User: The target is a DUF2442 domain-containing protein. Its site spans helices, strands and loops, mixing hydrophobic and charged side chains. The binder is an antibody Fv, numbered sequentially along each chain.

Target: MSITVINKSSLAKDIWFDDNKMFILLEDGRELGIPLEWFPRLRKSTKEELSKWRLIGDGEGIHWDSLDEDILVGALL

Starting design: VH: QVQLVQSGAEVKKPGASVKVSCKAFGYTFTDHKIHWVRQAPGQGLEWVGWIKPKSGETRYAQKFQGRVTMTRDTSISTAYMELSRLRSDDTAVYYCARLNGEDGPKIDSWGQGTMVTVSS VL: DIQMTQSPSSVSASVGDRVTIACQASQYVNDALNWYQQRPGKAPQLLIYAASTLYSGVPSRFSGSGSGTDFTLTINSLQPEDFATYYCQQLILFSITFGGGTKLEIK

Predicted starting complex, target first:
């Protein structure tokens, strides 16, 4: 019998939004739903501006060049 | 035992550069980001930036952009911070510090600090 | 940038007193809030992480509370070695910010 090792990862791999939340898919398969109210610069942004994110630190962070905002994904857990 | 050992104090003239080293012991150097934080005499703590030793990726505080370069040599488990075009208000103790993400992000180990004095 | 406002900036207290230090973030930081102690001439040392989790080896007279924007460090039964400067620090953004510090002095 093999031992299954569950590898938790706080690395983000995909990001999307609805009217009130940012959703983050983690490398380990978990999905986070984060209120946009936590981040005033995101809350004030249009859906077009929000969609222009990129991953930094190999998924440790999410950055928006046009908003000058970057979030540490591990801090959201 | 996790330990960060920094290079010795430096005295520099305005316009010069300084390069501070930070050697890591007691853990896998490439598994943890190194932050650099400075403290001017009698003042609080100010973040300078971080380096991810595995990839060499860096992020700098806006006020240091264009003047700071962070590097590392993974073969000797050492991080470096170089600050150029020094001015008198760069006089501070410069710390390296390890980010540990286990059980949530925290800075759990600090180097002893390197005093950099900038005077004419 | 997330501004971290500490109060008071200094406090005088006696051995045995209970001391409370406040930290307020300019925006929501969840529980990604750490506390550090810095003795004169020394590097900072981690006391509390994730707002309320005591770091290994830290005496149980230290405690942290709060979430979101308002956080508190409490020192119960103050000891002589506790006279130092205390900093809060947010880690929800990659760009770390620290509070301005609270200097705890012996009365």
């Amino acid at each position: 019998m093999s031992i299954t090792v569950i590898n938790k990862s706080s690395l983000a791999k995909d990001i999307w939004f609805d009217d009130n939340k940012m959703f983050i898919l983690l490398e380990d398969g978990r999905e986070l739903g984060i209120p946009l109210e936590w981040f005033p610069r995101l809350r004030k942004s249009t859906k077009e501006e929000l969609s222009k994110w990129r991953l930094i630190g190999d998924g440790e962070g999410i950055h928006w060049d046009s908003l000058d905002e970057d979030i540490l994904v591990g801090a959201l857990l | 035992q996790v330990q960060l050992v920094q290079s010795g104090a430096e005295v520099k003239k305005p316009g010069a550069s300084v390069k501070v080293s930070c050697k890591a012991f007691g853990y896998t150097f490439t598994d943890h980001k190194i932050h650099w934080v400075r403290q001017a005499p009698g003042q609080g703590l100010e973040w300078v930036g971080w380096i991810k030793p595995k990839s060499g990726e860096t992020r700098y505080a806006q006020k240091f952009q264009g003047r700071v370069t962070m590097t590392r040599d993974t073969s000797i488990s050492t991080a470096y911070m170089e600050l150029s075009r020094l001015r008198s208000d760069d006089t501070a103790v410069y710390y390296c510090a390890r980010l540990n993400g286990e059980d949530g992000p925290k800075i759990d180990s600090w180097g002893q600090g390197t005093m950099v004095t900038v005077s004419s | 940038d997330i501004q971290m406002t500490q109060s008071p900036s200094s406090v005088s207290a006696s051995v045995g007193d209970r001391v409370t230090i406040a930290c307020q973030a300019s925006q929501y930081v969840n529980d990604a809030l750490n506390w550090y102690q810095q003795r004169p001439g020394k590097a900072p040392q981690l006391l509390i992480y994730a707002a309320s989790t005591l770091y290994s080896g830290v005496p149980s007279r230290f405690s942290g509370s709060g979430s979101g924007t308002d956080f508190t460090l409490t020192i119960n039964s103050l000891q002589p070695e506790d006279f130092a400067t205390y900093y809060c620090q947010q880690l929800i953004l990659f760009s770390i910010t620290f509070g301005g510090g609270t200097k705890l002095e012996i009365k």

How are the candidates judged?

Reply: Each is compared with the incumbent, the best design so far. Every structure and outcome reflects a computed view of the interface, not a laboratory measurement.

User: What would you expect light-chain Tyr28 to Arg, with Phe94 to Tyr, to do to binding strength?

Reply: Probably weaken it, by the prediction. In the incumbent, Tyr28 rests on target Trp38, while Phe94 in CDR-L3 lies against target Ile56, Glu60, Gly61, Asp70 and Leu72. The candidate cannot be placed reliably, so its contacts offer no explanation.

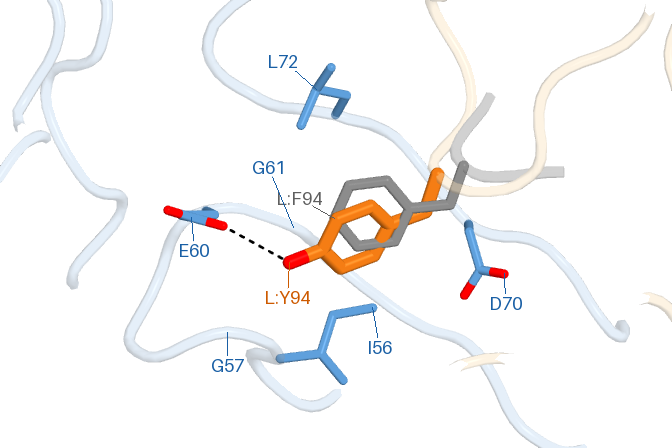
Light-chain Phe94 to Tyr near target Ile56, Asp70 and Leu72, with the old side chain gray, the new one orange and the target blue. Here and below, any dashes link polar atoms that lie close in one sampled model; the discussion ignores those that don't recur across predictions.

User: Would light-chain Tyr28 to Asp, with Ser95 to Ile, tighten or loosen the grip?

Reply: Loosen it, as modelled. Ser95 has no stable target contact to lose, and the new pose is again uncertain. A charge may suit target Trp38 poorly, but neither edit is isolated.

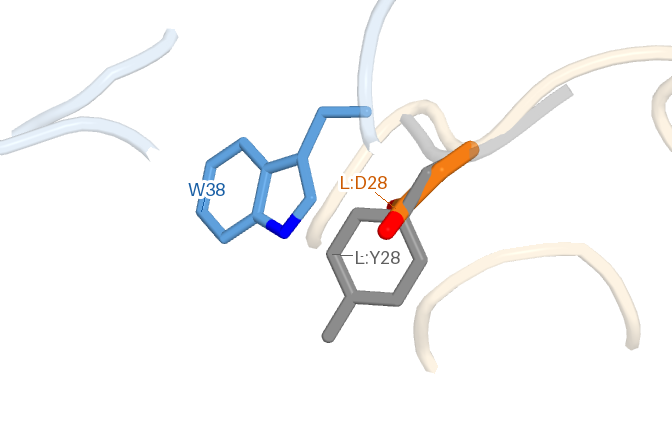
Light-chain Tyr28 to Asp beside target Trp38, overlaid on the incumbent's pose.

User: How would heavy-chain Glu57 to Met, with Arg59 to Leu, change the interaction?

Reply: It is predicted to weaken it. In CDR-H2, Glu57 hydrogen-bonds to the backbone of target Gly57, and Arg59 forms a salt bridge with target Asp70. Hydrophobic replacements can do neither, which may explain the result, though there is no dependable pose to check.

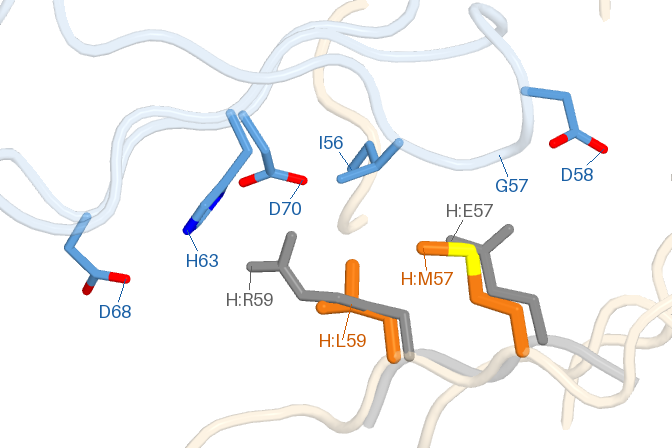
Heavy-chain Glu57 to Met and Arg59 to Leu near target Gly57, His63 and Asp70.

User: Would heavy-chain Lys52 to Tyr, with light-chain Asp31 to Ser, strengthen the grip?

Reply: Yes, predicted binding strengthens greatly, and this candidate becomes the incumbent. Lys52 pairs with target Asp58 and Glu60 and bonds to the Gly57 backbone. Tyr52 instead lies against Gly57 and hydrogen-bonds to Asp58. Glycine leaves its backbone exposed, which may suit a flat ring.

Nearby, heavy-chain Trp50 now meets target Ile56, while heavy-chain Lys54 and Glu57 gain salt bridges to target Asp58 and Arg54, respectively. Light-chain position 31 makes no lasting contact either way, but the credit cannot be divided.

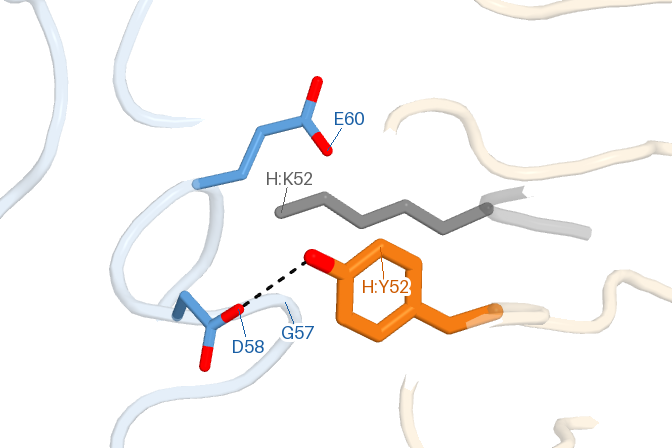
Heavy-chain Lys52 to Tyr beside target Gly57, Asp58 and Glu60.

User: What would you expect from light-chain Leu93 to Asn with Phe94 to Val?

Reply: Much weaker predicted binding. Leu93 packs against target Phe39, Glu69 and Ile71, whereas Asn hydrogen-bonds to Glu69 and the Asp70 backbone. Val94 keeps target Ile56, Asp70 and Leu72 but loses Glu60, Gly61 and Ile71. The new polar bonds apparently cannot repay the lost packing.

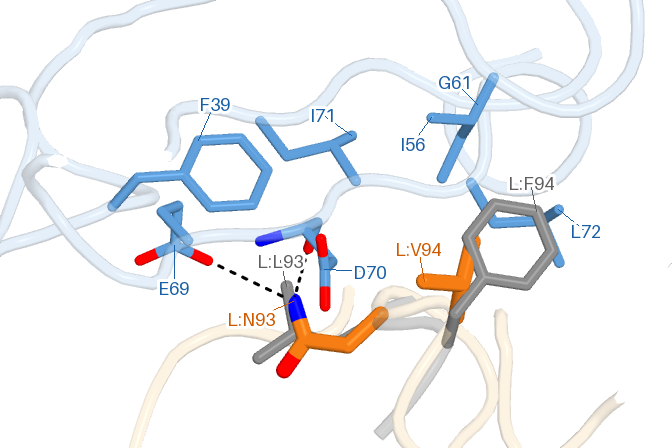
Light-chain Leu93 to Asn and Phe94 to Val among target Phe39, Ile56, Ile71 and Leu72.

User: Would light-chain Leu91 to Ile tighten or loosen the grip?

Reply: Neither, the prediction suggests, so the incumbent stays. Leu91 sits against target Leu72, while Ile only grazes Leu72 and Ala75. Small gains and losses elsewhere may balance.

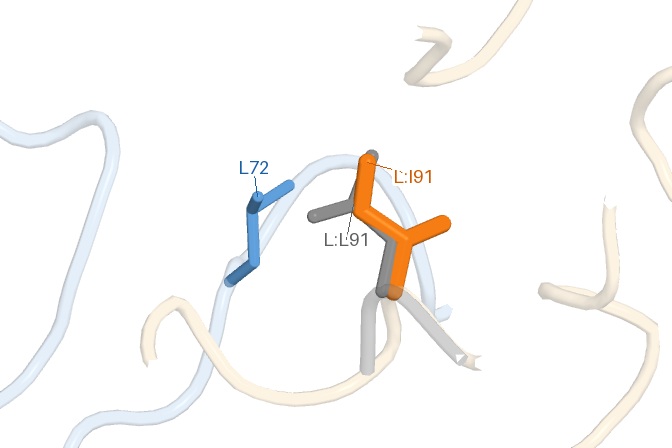
Light-chain Leu91 to Ile beside target Leu72.

User: How would heavy-chain Lys33 to Trp change the interaction?

Reply: It is predicted to strengthen it, and the edit joins the incumbent. Lys33 in CDR-H1 makes a salt bridge with target Glu60. Trp hydrogen-bonds to that residue while covering target Ile56, Gly57 and Glu60 itself. The indole probably helps by burying more surface while still supplying a donor.

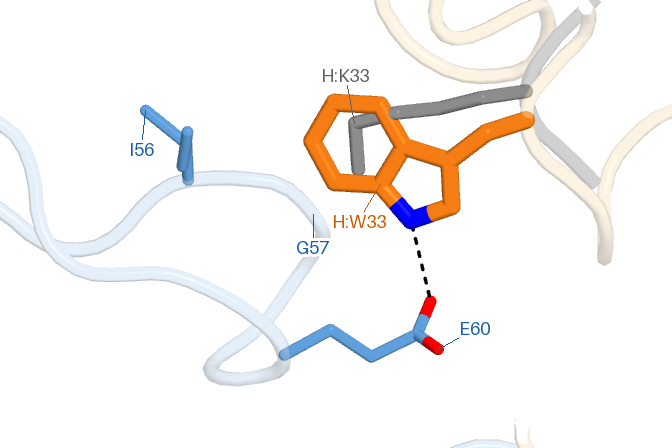
Heavy-chain Lys33 to Trp beside target Ile56, Gly57 and Glu60.

User: Would light-chain Asn30 to Leu, with Phe94 to Arg, strengthen the grip?

Reply: No, the modelled grip is far weaker. Leu30 keeps target Trp38 and adds Leu76, but loses Asn's hydrogen bond to the Ala75 backbone. Arg94 leaves target Ile56, Ile71 and Leu72 for a salt bridge with Asp68, close to the target's positive Arg41. Lost hydrophobic contact, repulsion and the missing bond could all contribute.

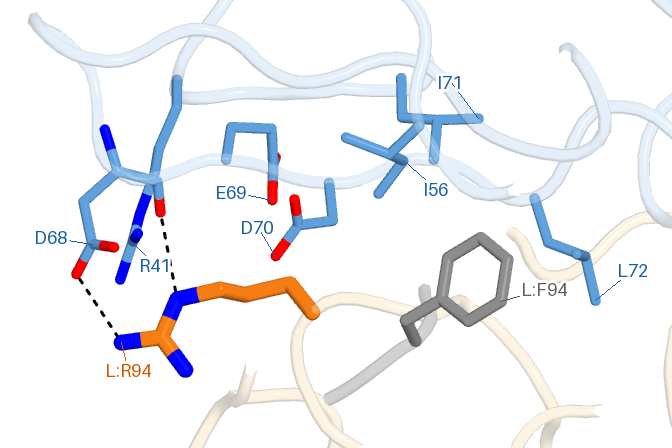
Light-chain Phe94 to Arg among target Arg41, Ile56, Asp68 and Leu72.

User: What would you expect heavy-chain Tyr52 to Phe to do, if anything?

Reply: Probably nothing to predicted binding, so Tyr stays. Phe retains the contact with target Gly57 without the hydrogen bond to Asp58, suggesting that the hydroxyl is dispensable.

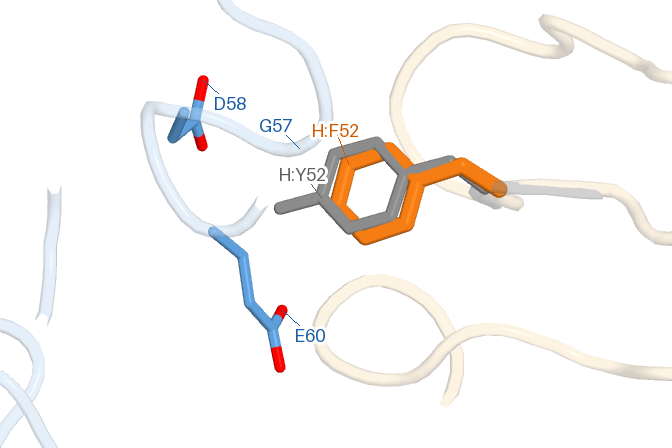
Heavy-chain Tyr52 to Phe beside target Gly57 and Asp58.

User: Would light-chain Tyr28 to Met tighten or loosen the grip?

Reply: Likely neither, as computed, and Tyr remains. Both side chains lean on target Trp38, so this CDR-L1 contact seems not to require a ring.

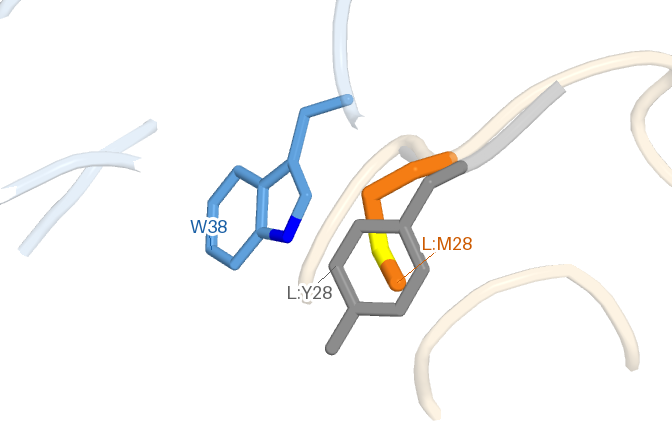
Light-chain Tyr28 to Met beside target Trp38.

User: How would heavy-chain Trp50 to Val change the interaction?

Reply: It isn't expected to change it, and the incumbent holds. Val gives up Trp's contact with target Ile56, but heavy-chain Glu57 now touches that residue, perhaps compensating.

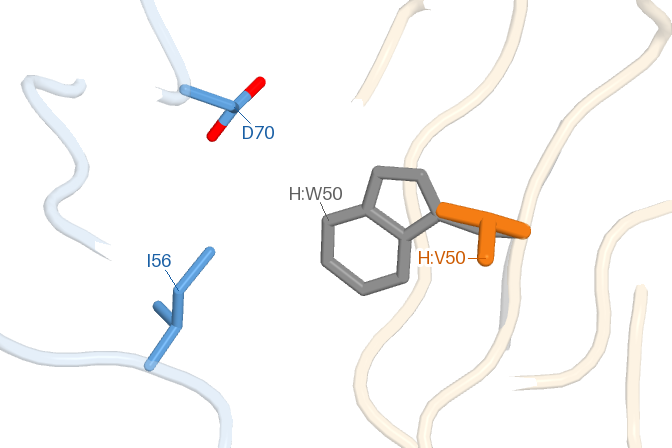
Heavy-chain Trp50 to Val near target Ile56 and Asp70.

User: Would light-chain Leu91 to Tyr, with Leu93 to Asn, strengthen the grip?

Reply: No, it weakens the predicted grip. Tyr91 keeps target Leu72 and adds Ala75, which heavy-chain Pro105 and light-chain Ile92 stop touching. Asn93 loses target Phe39 and merely brushes Glu69 through Leu72, plausibly leaving hydrophobic surface poorly covered.

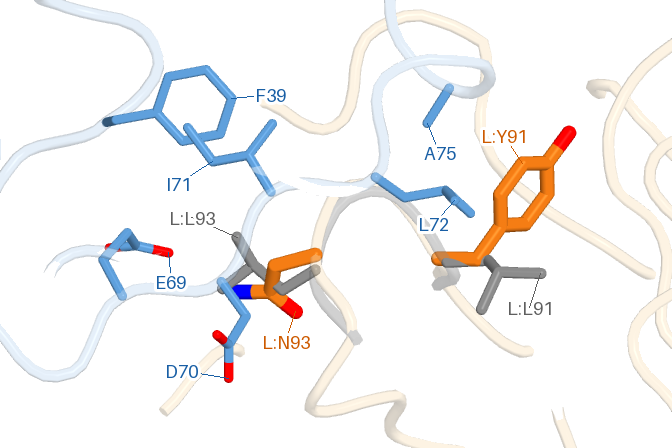
Light-chain Leu91 to Tyr and Leu93 to Asn near target Phe39, Ile71, Leu72 and Ala75.

User: What would you expect from heavy-chain Pro105 to Ala with light-chain Tyr28 to Val?

Reply: Probably no change in modelled binding, so neither is kept. In CDR-H3, Ala105 retains target Leu72 but loses Gly74 and Ala75, while Val28 still meets target Trp38. Proline's extra contacts appear to add little.

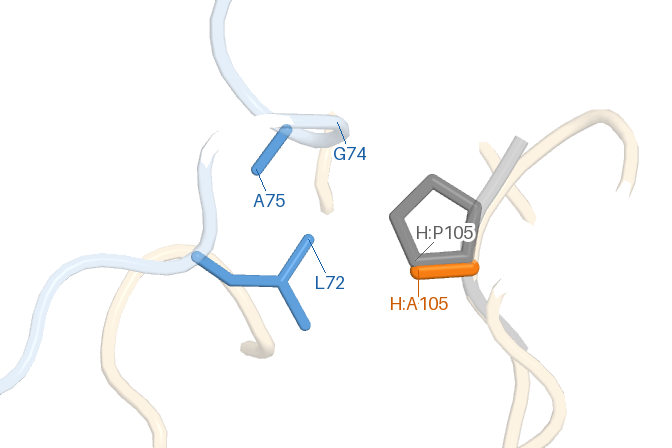
Heavy-chain Pro105 to Ala beside target Leu72, Gly74 and Ala75.

User: Would light-chain Leu91 to Tyr alone tighten or loosen the grip?

Reply: Neither, by the prediction, so Leu stays. Tyr again keeps target Leu72 and gains Ala75 as heavy-chain Pro105 loses it. This points to Leu93 to Asn as the likely liability in their earlier pairing.

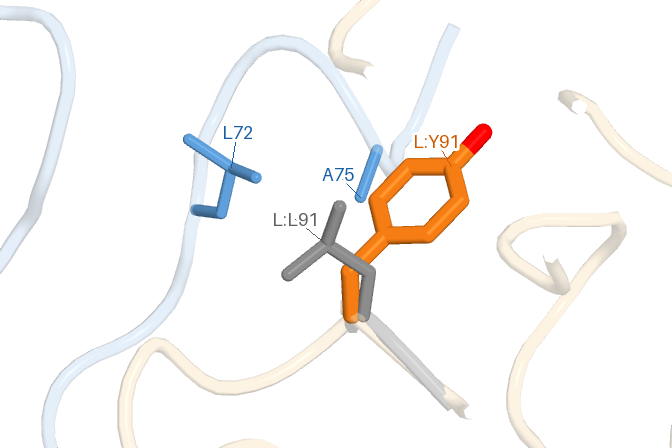
Light-chain Leu91 to Tyr beside target Leu72 and Ala75.

User: How would heavy-chain Glu57 to Val, with light-chain Ala32 to Phe, change the interaction?

Reply: It is predicted to weaken it sharply. Val57 loses the salt bridge to target Arg54, and heavy-chain Arg59 shifts from target His63 toward Asp68 and the like-charged Arg41. Phe32 touches target Ala75 just as Ala does, adding bulk without new partners. Either the lost charge pair or crowding could be responsible.

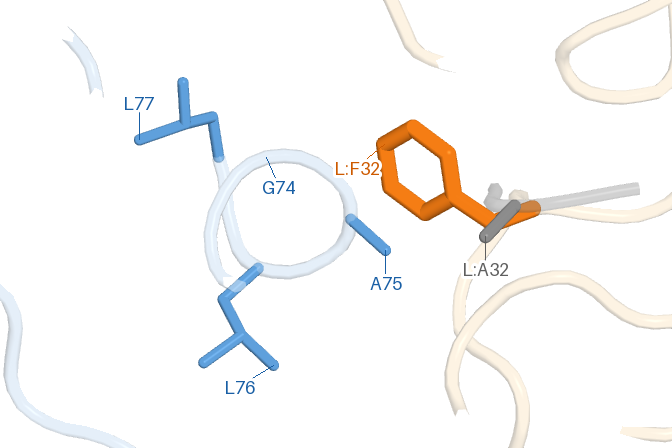
Light-chain Ala32 to Phe near target Gly74, Ala75 and Leu76.

User: Which design is best overall?

Reply: The incumbent carrying heavy-chain Lys33 to Trp and Lys52 to Tyr, plus light-chain Asp31 to Ser. It is predicted to bind far better than the start, with a confidently modelled interface.

Final design: VH: QVQLVQSGAEVKKPGASVKVSCKAFGYTFTDHWIHWVRQAPGQGLEWVGWIYPKSGETRYAQKFQGRVTMTRDTSISTAYMELSRLRSDDTAVYYCARLNGEDGPKIDSWGQGTMVTVSS VL: DIQMTQSPSSVSASVGDRVTIACQASQYVNSALNWYQQRPGKAPQLLIYAASTLYSGVPSRFSGSGSGTDFTLTINSLQPEDFATYYCQQLILFSITFGGGTKLEIK

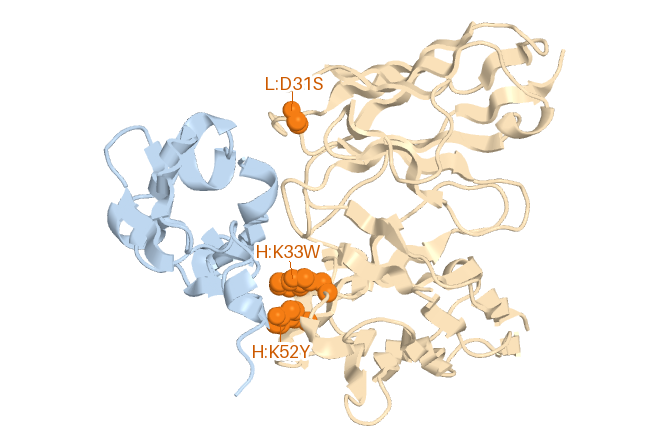
The whole final complex, with the target pale blue, the binder pale orange and side chains that differ from the start as orange spheres.

User: What does this target want from a binder?

Reply: The predictions favor aromatic side chains over the target's Ile56 to Glu60 stretch, despite its acidic residues: Trp at heavy-chain 33, and Tyr or Phe at 52. They also favor hydrophobic light-chain Leu93 and Phe94 against target Phe39, Ile56, Ile71 and Leu72. Heavy-chain Glu57 and Arg59 seem worth keeping opposite target Arg54 and Asp70.

There is latitude at heavy-chain 50 and 105 and light-chain 28 and 91, where the hydrophobic or aromatic alternatives tried fare about equally.

The predictions argue against Asn at light-chain 93. Less certainly, since the evidence comes only from paired edits, they discourage replacing light-chain Phe94 or Asn30, putting a charge at light-chain 28, enlarging light-chain Ala32, and making heavy-chain 57 or 59 hydrophobic.